The binder covers a mostly helical surface of the tail assembly chaperone, where nonpolar side chains lie among charged ones and a few loop residues fill in the rest.

Target sequence: MVKETIKYIGFDDQEREEDFYFNLNKTELMEAELSVPGGLSTAFEKAIKAKNVAAVVFMFRDLLWRAYGEKTTDGRGFHKDPQLTRAFVETPAYDKLFMQLVTEEEKARVFLENLMPKDLLAEAKKSAPASLQAL

Starting minibinder, 79 residues long: DISILIRIAFDIYMLIIVLLFLRKIIKLLIKLIKAEDDDDDDEEEVEKLIKEIDESFDKLGKFRKEMKKAMKKAEKEAQ

Folding the sequences together gives this model.
């Protein structure tokens, strides 16, 4: 789970500082994987071969929208609702976060590593070629 | 099934790699736009930046192939 504290000016011209939360569990990642014919790796291959920056950006956007939510008050769960996501993406906070993730060097790595189930990420990193670990 | 979880783990890691390269490519694109706006005669700088963007995609393609091989090996060993 990721918490992002964002300072922004709303469309009402008021300064705001809010906490936004993001999480993806294994079930949600499986649903994303199965929603694409041949899995996400096929979508990556197509985008890379076509050198299609827009396709990669939309894949990232989709992940971010799927991850957004809030903790339940009892702390047992993570609540997701399309209306919550819509409200978030309609604020200047969303635009600010998206641009930070796209332009700041370590922010995207830290965000995505903390967003994912730790055991899945660790398993993939152990199997990754050494050339990829230098990144 | 264990094979599906392995595939998901590798696709997640590949997604992270793709997004890190996306950040690099976007920074190069911003530099390219500034070079074209700044003036006139920096055709060499524009060509250099275009080449760097192209090389970044080619490097990403190589990493994707390496990751796919590692994924298939891990799936086979888990069976």

All structures here are predicted, and every change in binding is a model's judgment of them, with nothing measured.

At the start, binder helix 1 makes most of the contacts, laying residues such as I12, L15 and L19 against the target's L29, F44, F60 and L112. Helix 2 adds further packing and salt bridges to target E45 and K51. Each step applies a few swaps to the parent, meaning the best design so far, and swapped positions always belong to the binder.

Step 1 swaps D to N at position 11, I to D at position 16 and D to E at position 54, and the model finds the result less likely to bind. In the parent, helix 1 puts D11 beside target E33, L40 and S41, and I16 against target L112, while D54 on helix 2 pairs with target K51. The variant cannot be placed reliably. Putting a charge against a leucine is a plausible cost, though the swaps are not separated.

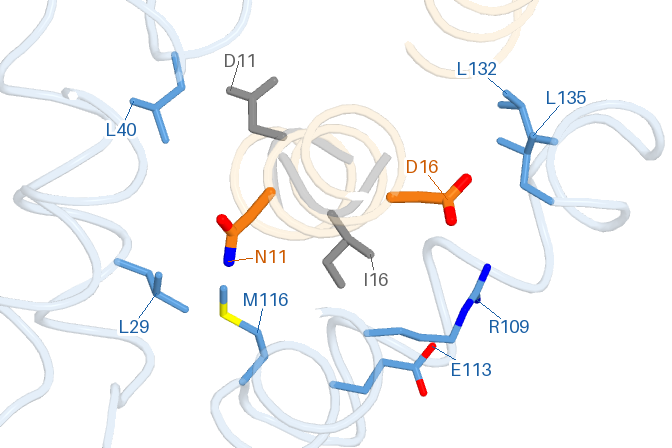
D to N at position 11 and I to D at position 16, overlaid on the parent's pose near target L40, R109 and M116, with old side chains gray, new ones orange and target residues blue. In every panel, a dashed line is a polar contact in that particular model; a bond that most other predictions lack is treated as absent in the text.

Step 2 tries I to V at position 8, L to K at position 22 and F to Y at position 57. Binding is less likely, by the model. I8 originally rests on target M30 and E33, L22 on target V56 and V57, and helix 2's F57 on target K51 and V53. No dependable pose emerges, but lysine would seem a poor partner for two valines.

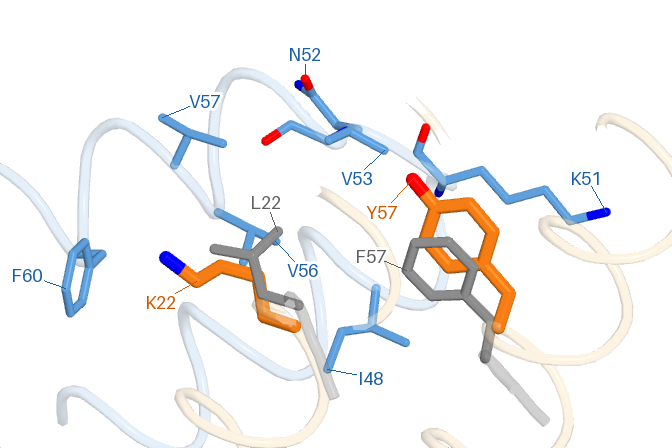
F to Y at position 57 and L to K at position 22, with target K51, V53, V56 and V57.

Step 3, L to F at position 15 and D to E at position 58, leaves the modelled chance of binding about the same. The phenylalanine keeps target F44 and exchanges L63 for M59 and F60. On helix 2, position 58 loses its salt bridge to target K51, while elsewhere binder R23 gains one to target E105. These changes may offset each other, and the starting design remains the parent.

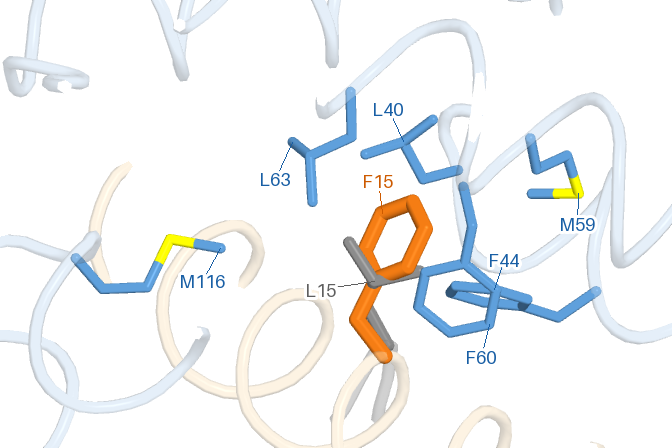
L to F at position 15, among target F44, M59, F60 and L63.

Step 4 swaps L to Y at position 20 and R to L at position 23. The model rates this design far more likely to bind. On helix 1, L20 touches only target R109, whereas the tyrosine spans E105, E106 and R109. Position 23 moves from target T103 and E105 to V102 and E105.

Tyrosine can lie along the carbon stems of charged side chains while its hydroxyl tolerates their polar tips, and leucine is a natural neighbor for valine. Binder D11 also gains a hydrogen bond to target S41. Either swap could be responsible, and both go into the new parent.

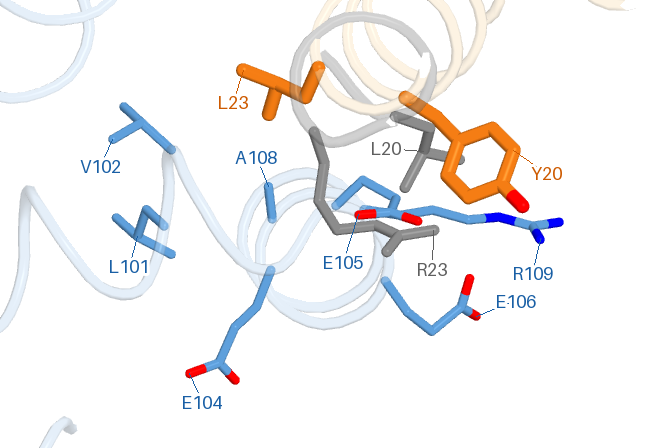
L to Y at position 20 and R to L at position 23, beside target V102, E105, E106 and R109.

Step 5 combines I to V at position 8, L to N at position 15 and R to Q at position 64, making predicted binding far less likely. The parent's I8 meets target L29, M30 and E33, and its L15 covers target L40, S41 and F44. From helix 2, R64 hydrogen bonds to target S41 and T42 and pairs with E45. The variant has no trustworthy placement, but a polar amide on a greasy patch and the lost positive charge could both hurt.

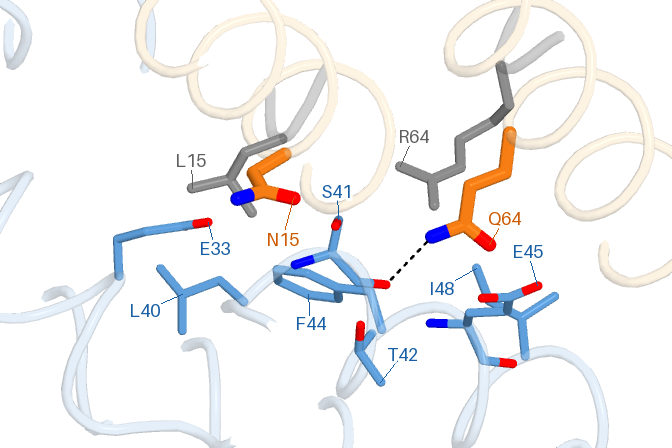
L to N at position 15 and R to Q at position 64, with target L40, S41, F44 and E45.

Step 6 makes I to F at position 12, V to L at position 18 and K to E at position 59. By the model, it is more likely to bind. F12 keeps target L29 and M116, gives up L120, reaches L40 and L63, and adds a backbone hydrogen bond to E33. L18 settles against target F44 and E45, which valine only grazes. Position 59 on helix 2 has no lasting contact either way. Fuller packing along helix 1 is the likely explanation, and all three swaps carry forward.

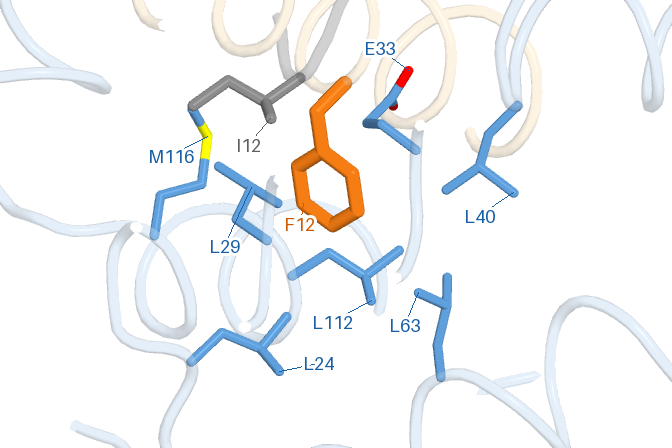
I to F at position 12, surrounded by target L29, E33, L40, L63 and M116.

Step 7 brings L to Y at position 5, L to T at position 18 and M to L at position 67, and the model considers binding far less likely. Near the start of helix 1, tyrosine keeps target K26 but loses M30. T18 holds target F44 and trades E45 for I48. L67 on helix 2 reaches target A128 and L132, where methionine only brushes S127. Binder D11 also loses a hydrogen bond to target S41, so there are several possible causes.

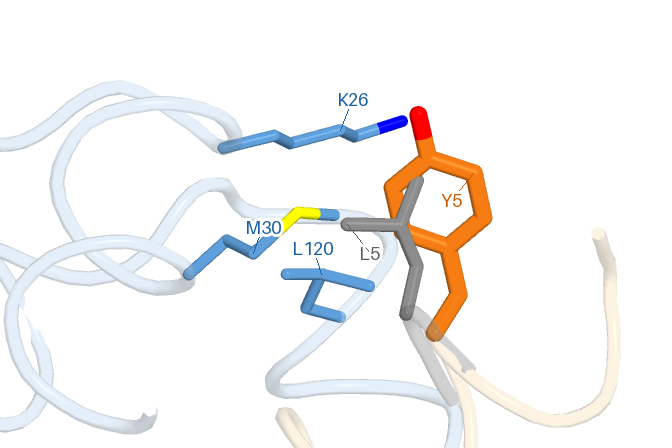
L to Y at position 5, with target K26, M30 and L120.

Step 8 pairs L to Y at position 5 with K to R at position 24. This is far less likely to bind, according to the model. Y5 merely skims target K26 and L120, while position 24 stays on target E105. The binder shifts, and its D11 loses hydrogen bonds to the backbone of target L40 and S41. Both Y5 variants lose target M30, suggesting that leucine fits better there, though neither tests it alone.

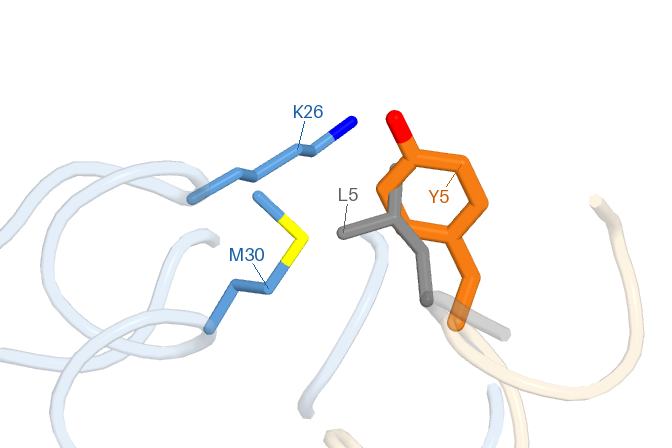
L to Y at position 5, next to target K26 and M30.

Step 9 swaps D to S at position 11, K to R at position 24 and M to L at position 67, and computed binding becomes far less likely. In the parent, K24 leans on target E105 and M67 hardly reaches the target. D11 hydrogen bonds to target S41 and to the backbone of L40 and S41. A carboxylate suits backbone NH groups, and serine may be too short to replace it, but there is no reliable pose to check.

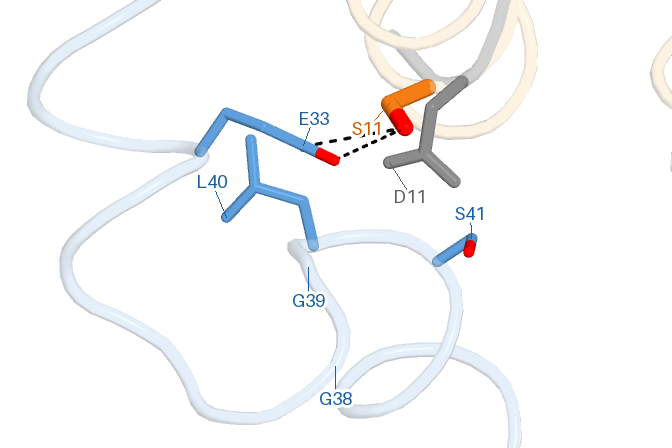
D to S at position 11, near target E33, G39, L40 and S41.

Step 10 tries L to R at position 5, L to V at position 19 and L to A at position 22. The model calls it far less likely to bind. R5 leaves target K26 and M30 for a salt bridge with E123. V19 retains target F44 and F60 and adds L112, while A22 retains target F44 and I48 and adds V56. The pose moves, however, and binder I8 comes off target L29 and E33. New contacts apparently need not make up for displaced ones.

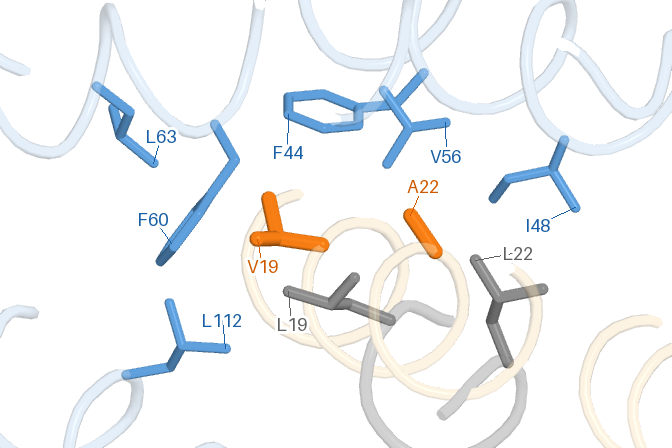
L to V at position 19 and L to A at position 22, with target F44, I48, F60 and L112.

Step 11, K to R at position 24 with I to M at position 30, is far less likely to bind by the model's estimate. Both sit on helix 1. Arginine touches target E105 just as lysine does, and position 30 has no stable contact before or after. Elsewhere, binder L5 loses target M30, F12 its hydrogen bond to target E33, and Y13 its contact with target E113. The swapped residues' own contacts do not explain so large a drop.

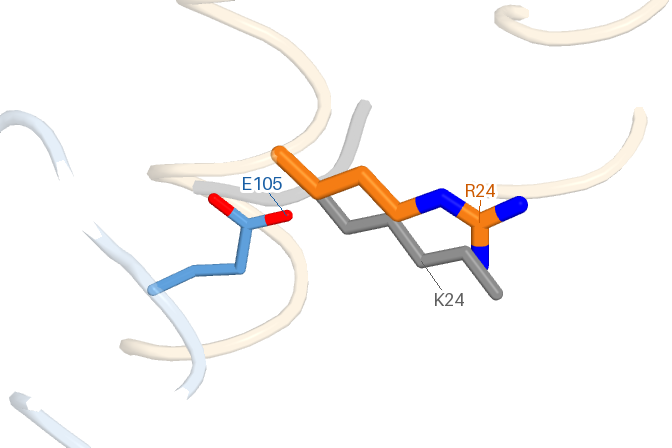
K to R at position 24, beside target E105.

Step 12 swaps Y to L at position 13 and M to L at position 67, and the model sees binding as about equally likely. On helix 1, Y13 spreads over target E113, L121, A124 and K125, whereas leucine meets only M116. L67 picks up target L132, and binder F12 adds target L112, perhaps compensating. Neither swap is kept.

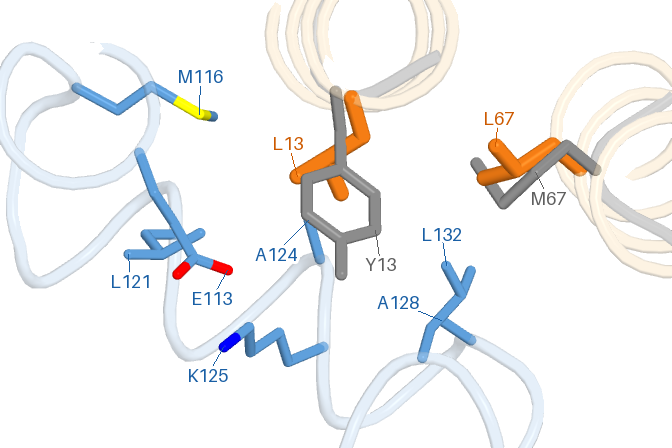
Y to L at position 13 and M to L at position 67, with target M116, L121, A124 and L132.

Step 13 takes I to R at position 2 and K to R at position 24, giving a design the model finds less likely to bind. At the tip of helix 1, R2 just grazes target E123, where isoleucine makes no lasting contact. R24 stays against target E105. Every variant carrying R24 has fared worse, which casts suspicion on it, but it never appears alone and its contacts offer no reason.

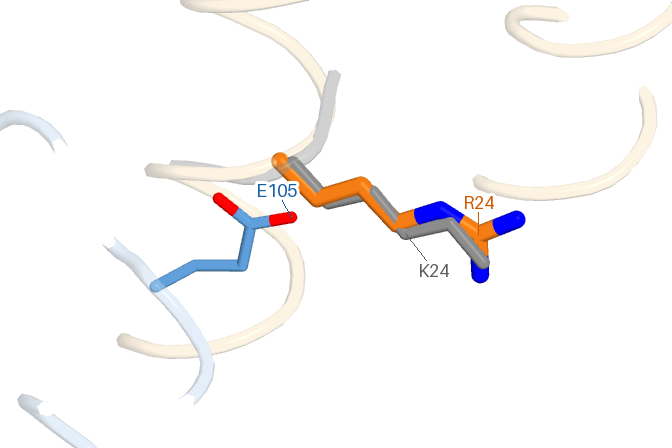
K to R at position 24, shown with target E105.

Step 14 combines A to W at position 9, L to I at position 23 and A to H at position 70. Binding is predicted to be far less likely. The parent's A9 sits against target L120, L23 against target V102 and E105, and helix 2's A70 lightly against target S127. The model cannot settle on a placement. Tryptophan may be too bulky for a spot that alanine fills, although the other swaps could contribute.

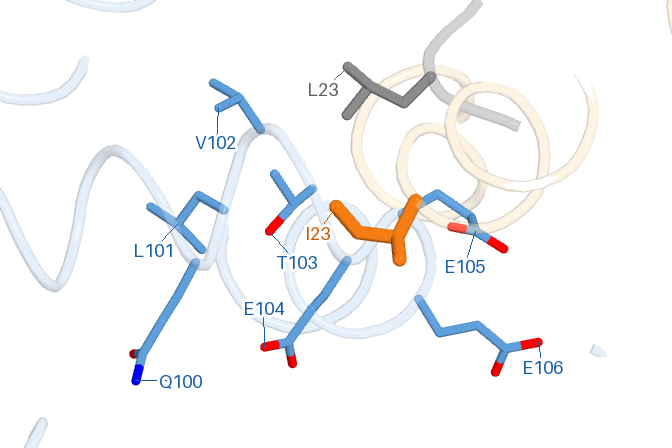
L to I at position 23, overlaid on the parent's pose near target V102, T103 and E105.

Step 15 makes L to M at position 15, K to E at position 24 and F to I at position 63, and comes out far less likely to bind in the model. M15 keeps target L40, S41 and F44 and adds L63, but binder L18 and L22 both lose target F44. E24 puts a negative charge beside target E105, and I63 on helix 2 keeps target L132 while losing P129. Repulsion and thinner packing are both reasonable suspects.

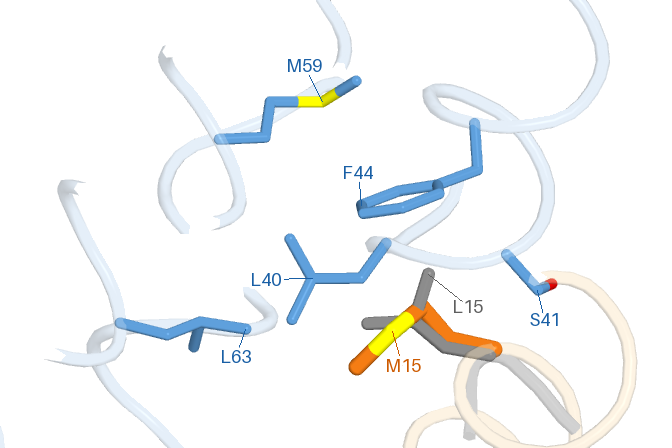
L to M at position 15, among target L40, S41, F44 and L63.

Step 16 swaps I to F at position 8, D to S at position 11 and F to V at position 12. By the model, binding is far less likely. In the parent, these helix 1 neighbors together cover target L29, M30, E33, L40, L63 and M116 and hydrogen bond to S41. The variant gives no credible pose. Valine may leave a hollow where the ring sits, and serine may give up the aspartate's hydrogen bonds.

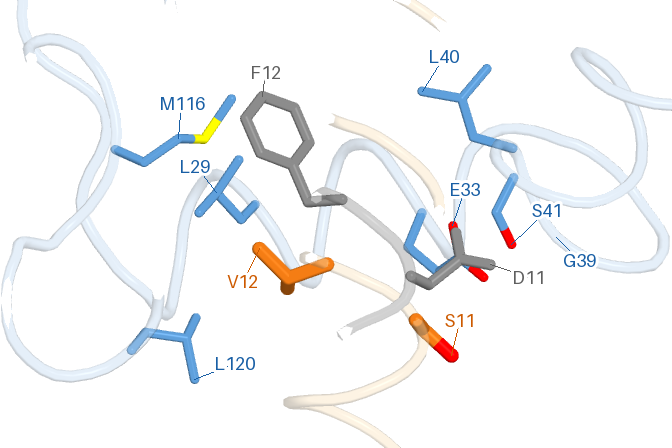
F to V at position 12 and D to S at position 11, with target L29, E33, L40, S41 and M116.

Step 17 tries F to L at position 10, L to V at position 19 and L to Y at position 60, and the model judges it more likely to bind. L10 keeps target A124 and lets go of E123. V19 moves from target F44 and F60 to L112. On helix 2, Y60 hydrogen bonds to target E45, where leucine has no regular partner. Binder Y20 also gains a hydrogen bond to target E106.

The new polar contacts may account for the gain. V19 also appears in step 10, with the opposite result, so its own effect is unclear. All three swaps are kept.

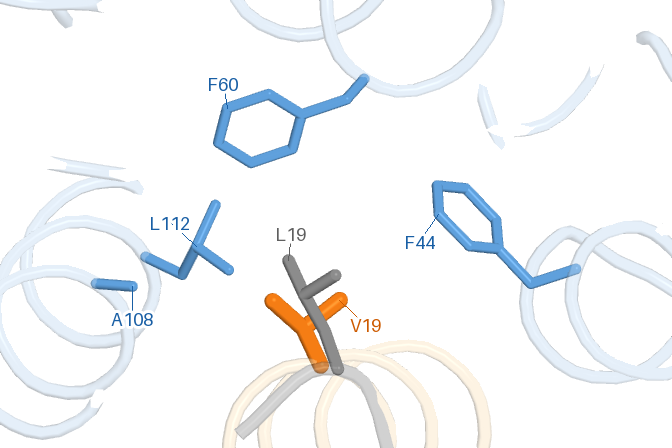
L to V at position 19, with target F44, F60, A108 and L112.

Step 18, D to F at position 11 and L to M at position 22, makes binding far less likely in the model's view. The parent's D11 lies against target E33 and G39 and hydrogen bonds to L40 and S41, while its L22 rests on target I48. No reliable pose results. Phenylalanine removes a like charge near target E33, but its ring cannot make those hydrogen bonds, which probably matter more.

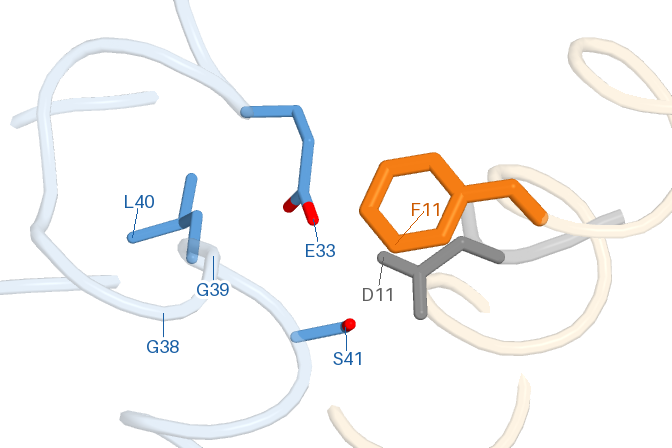
D to F at position 11, beside target E33, G39, L40 and S41.

The best design overall is the one from step 17, which carries the swaps of steps 4, 6 and 17. The model is confident in its interface and rates it far more likely to bind than the start.

Final sequence: DISILIRIALDFYMLIILVYFLLKIIKLLIKLIKAEDDDDDDEEEVEKLIKEIDESFDEYGKFRKEMKKAMKKAEKEAQ

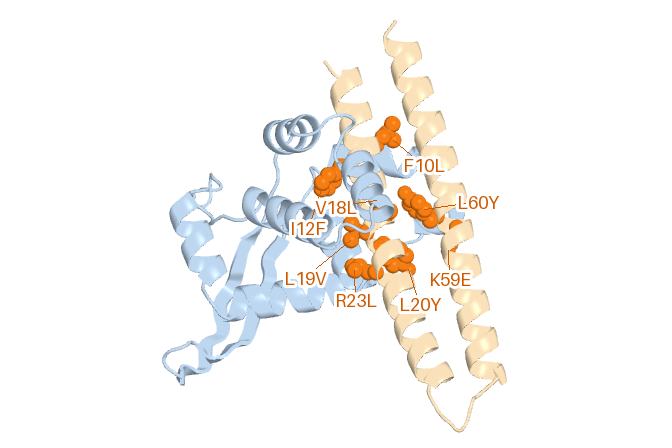
The whole final complex, with the target pale blue, the binder pale orange and side chains that differ from the start as orange spheres.

For this target, the predictions favor a largely nonpolar face on binder helix 1. That means aliphatic residues at positions 5 and 8 against target M30, an aromatic at 12 among target L29, L40 and L63, and leucines at 15, 18 and 22 along target F44 and I48. Further along, they favor tyrosine at 20 against target E105, E106 and R109, together with leucine at 23 on target V102. The preferred polar contacts are aspartate at 11 to target L40 and S41 and, from helix 2, tyrosine at 60 and arginine at 64 to target E45. Binder positions 13, 58 and 67 appear more forgiving, and 15 seems to accept phenylalanine.

Since the swaps come in groups, what to avoid is an inference. The predictions go against designs that replace binder D11, put polar or charged residues at 15, 16, 18 or 22, shrink F12, enlarge A9, or exchange L5 or K24, even when the exchange looks as mild as lysine to arginine.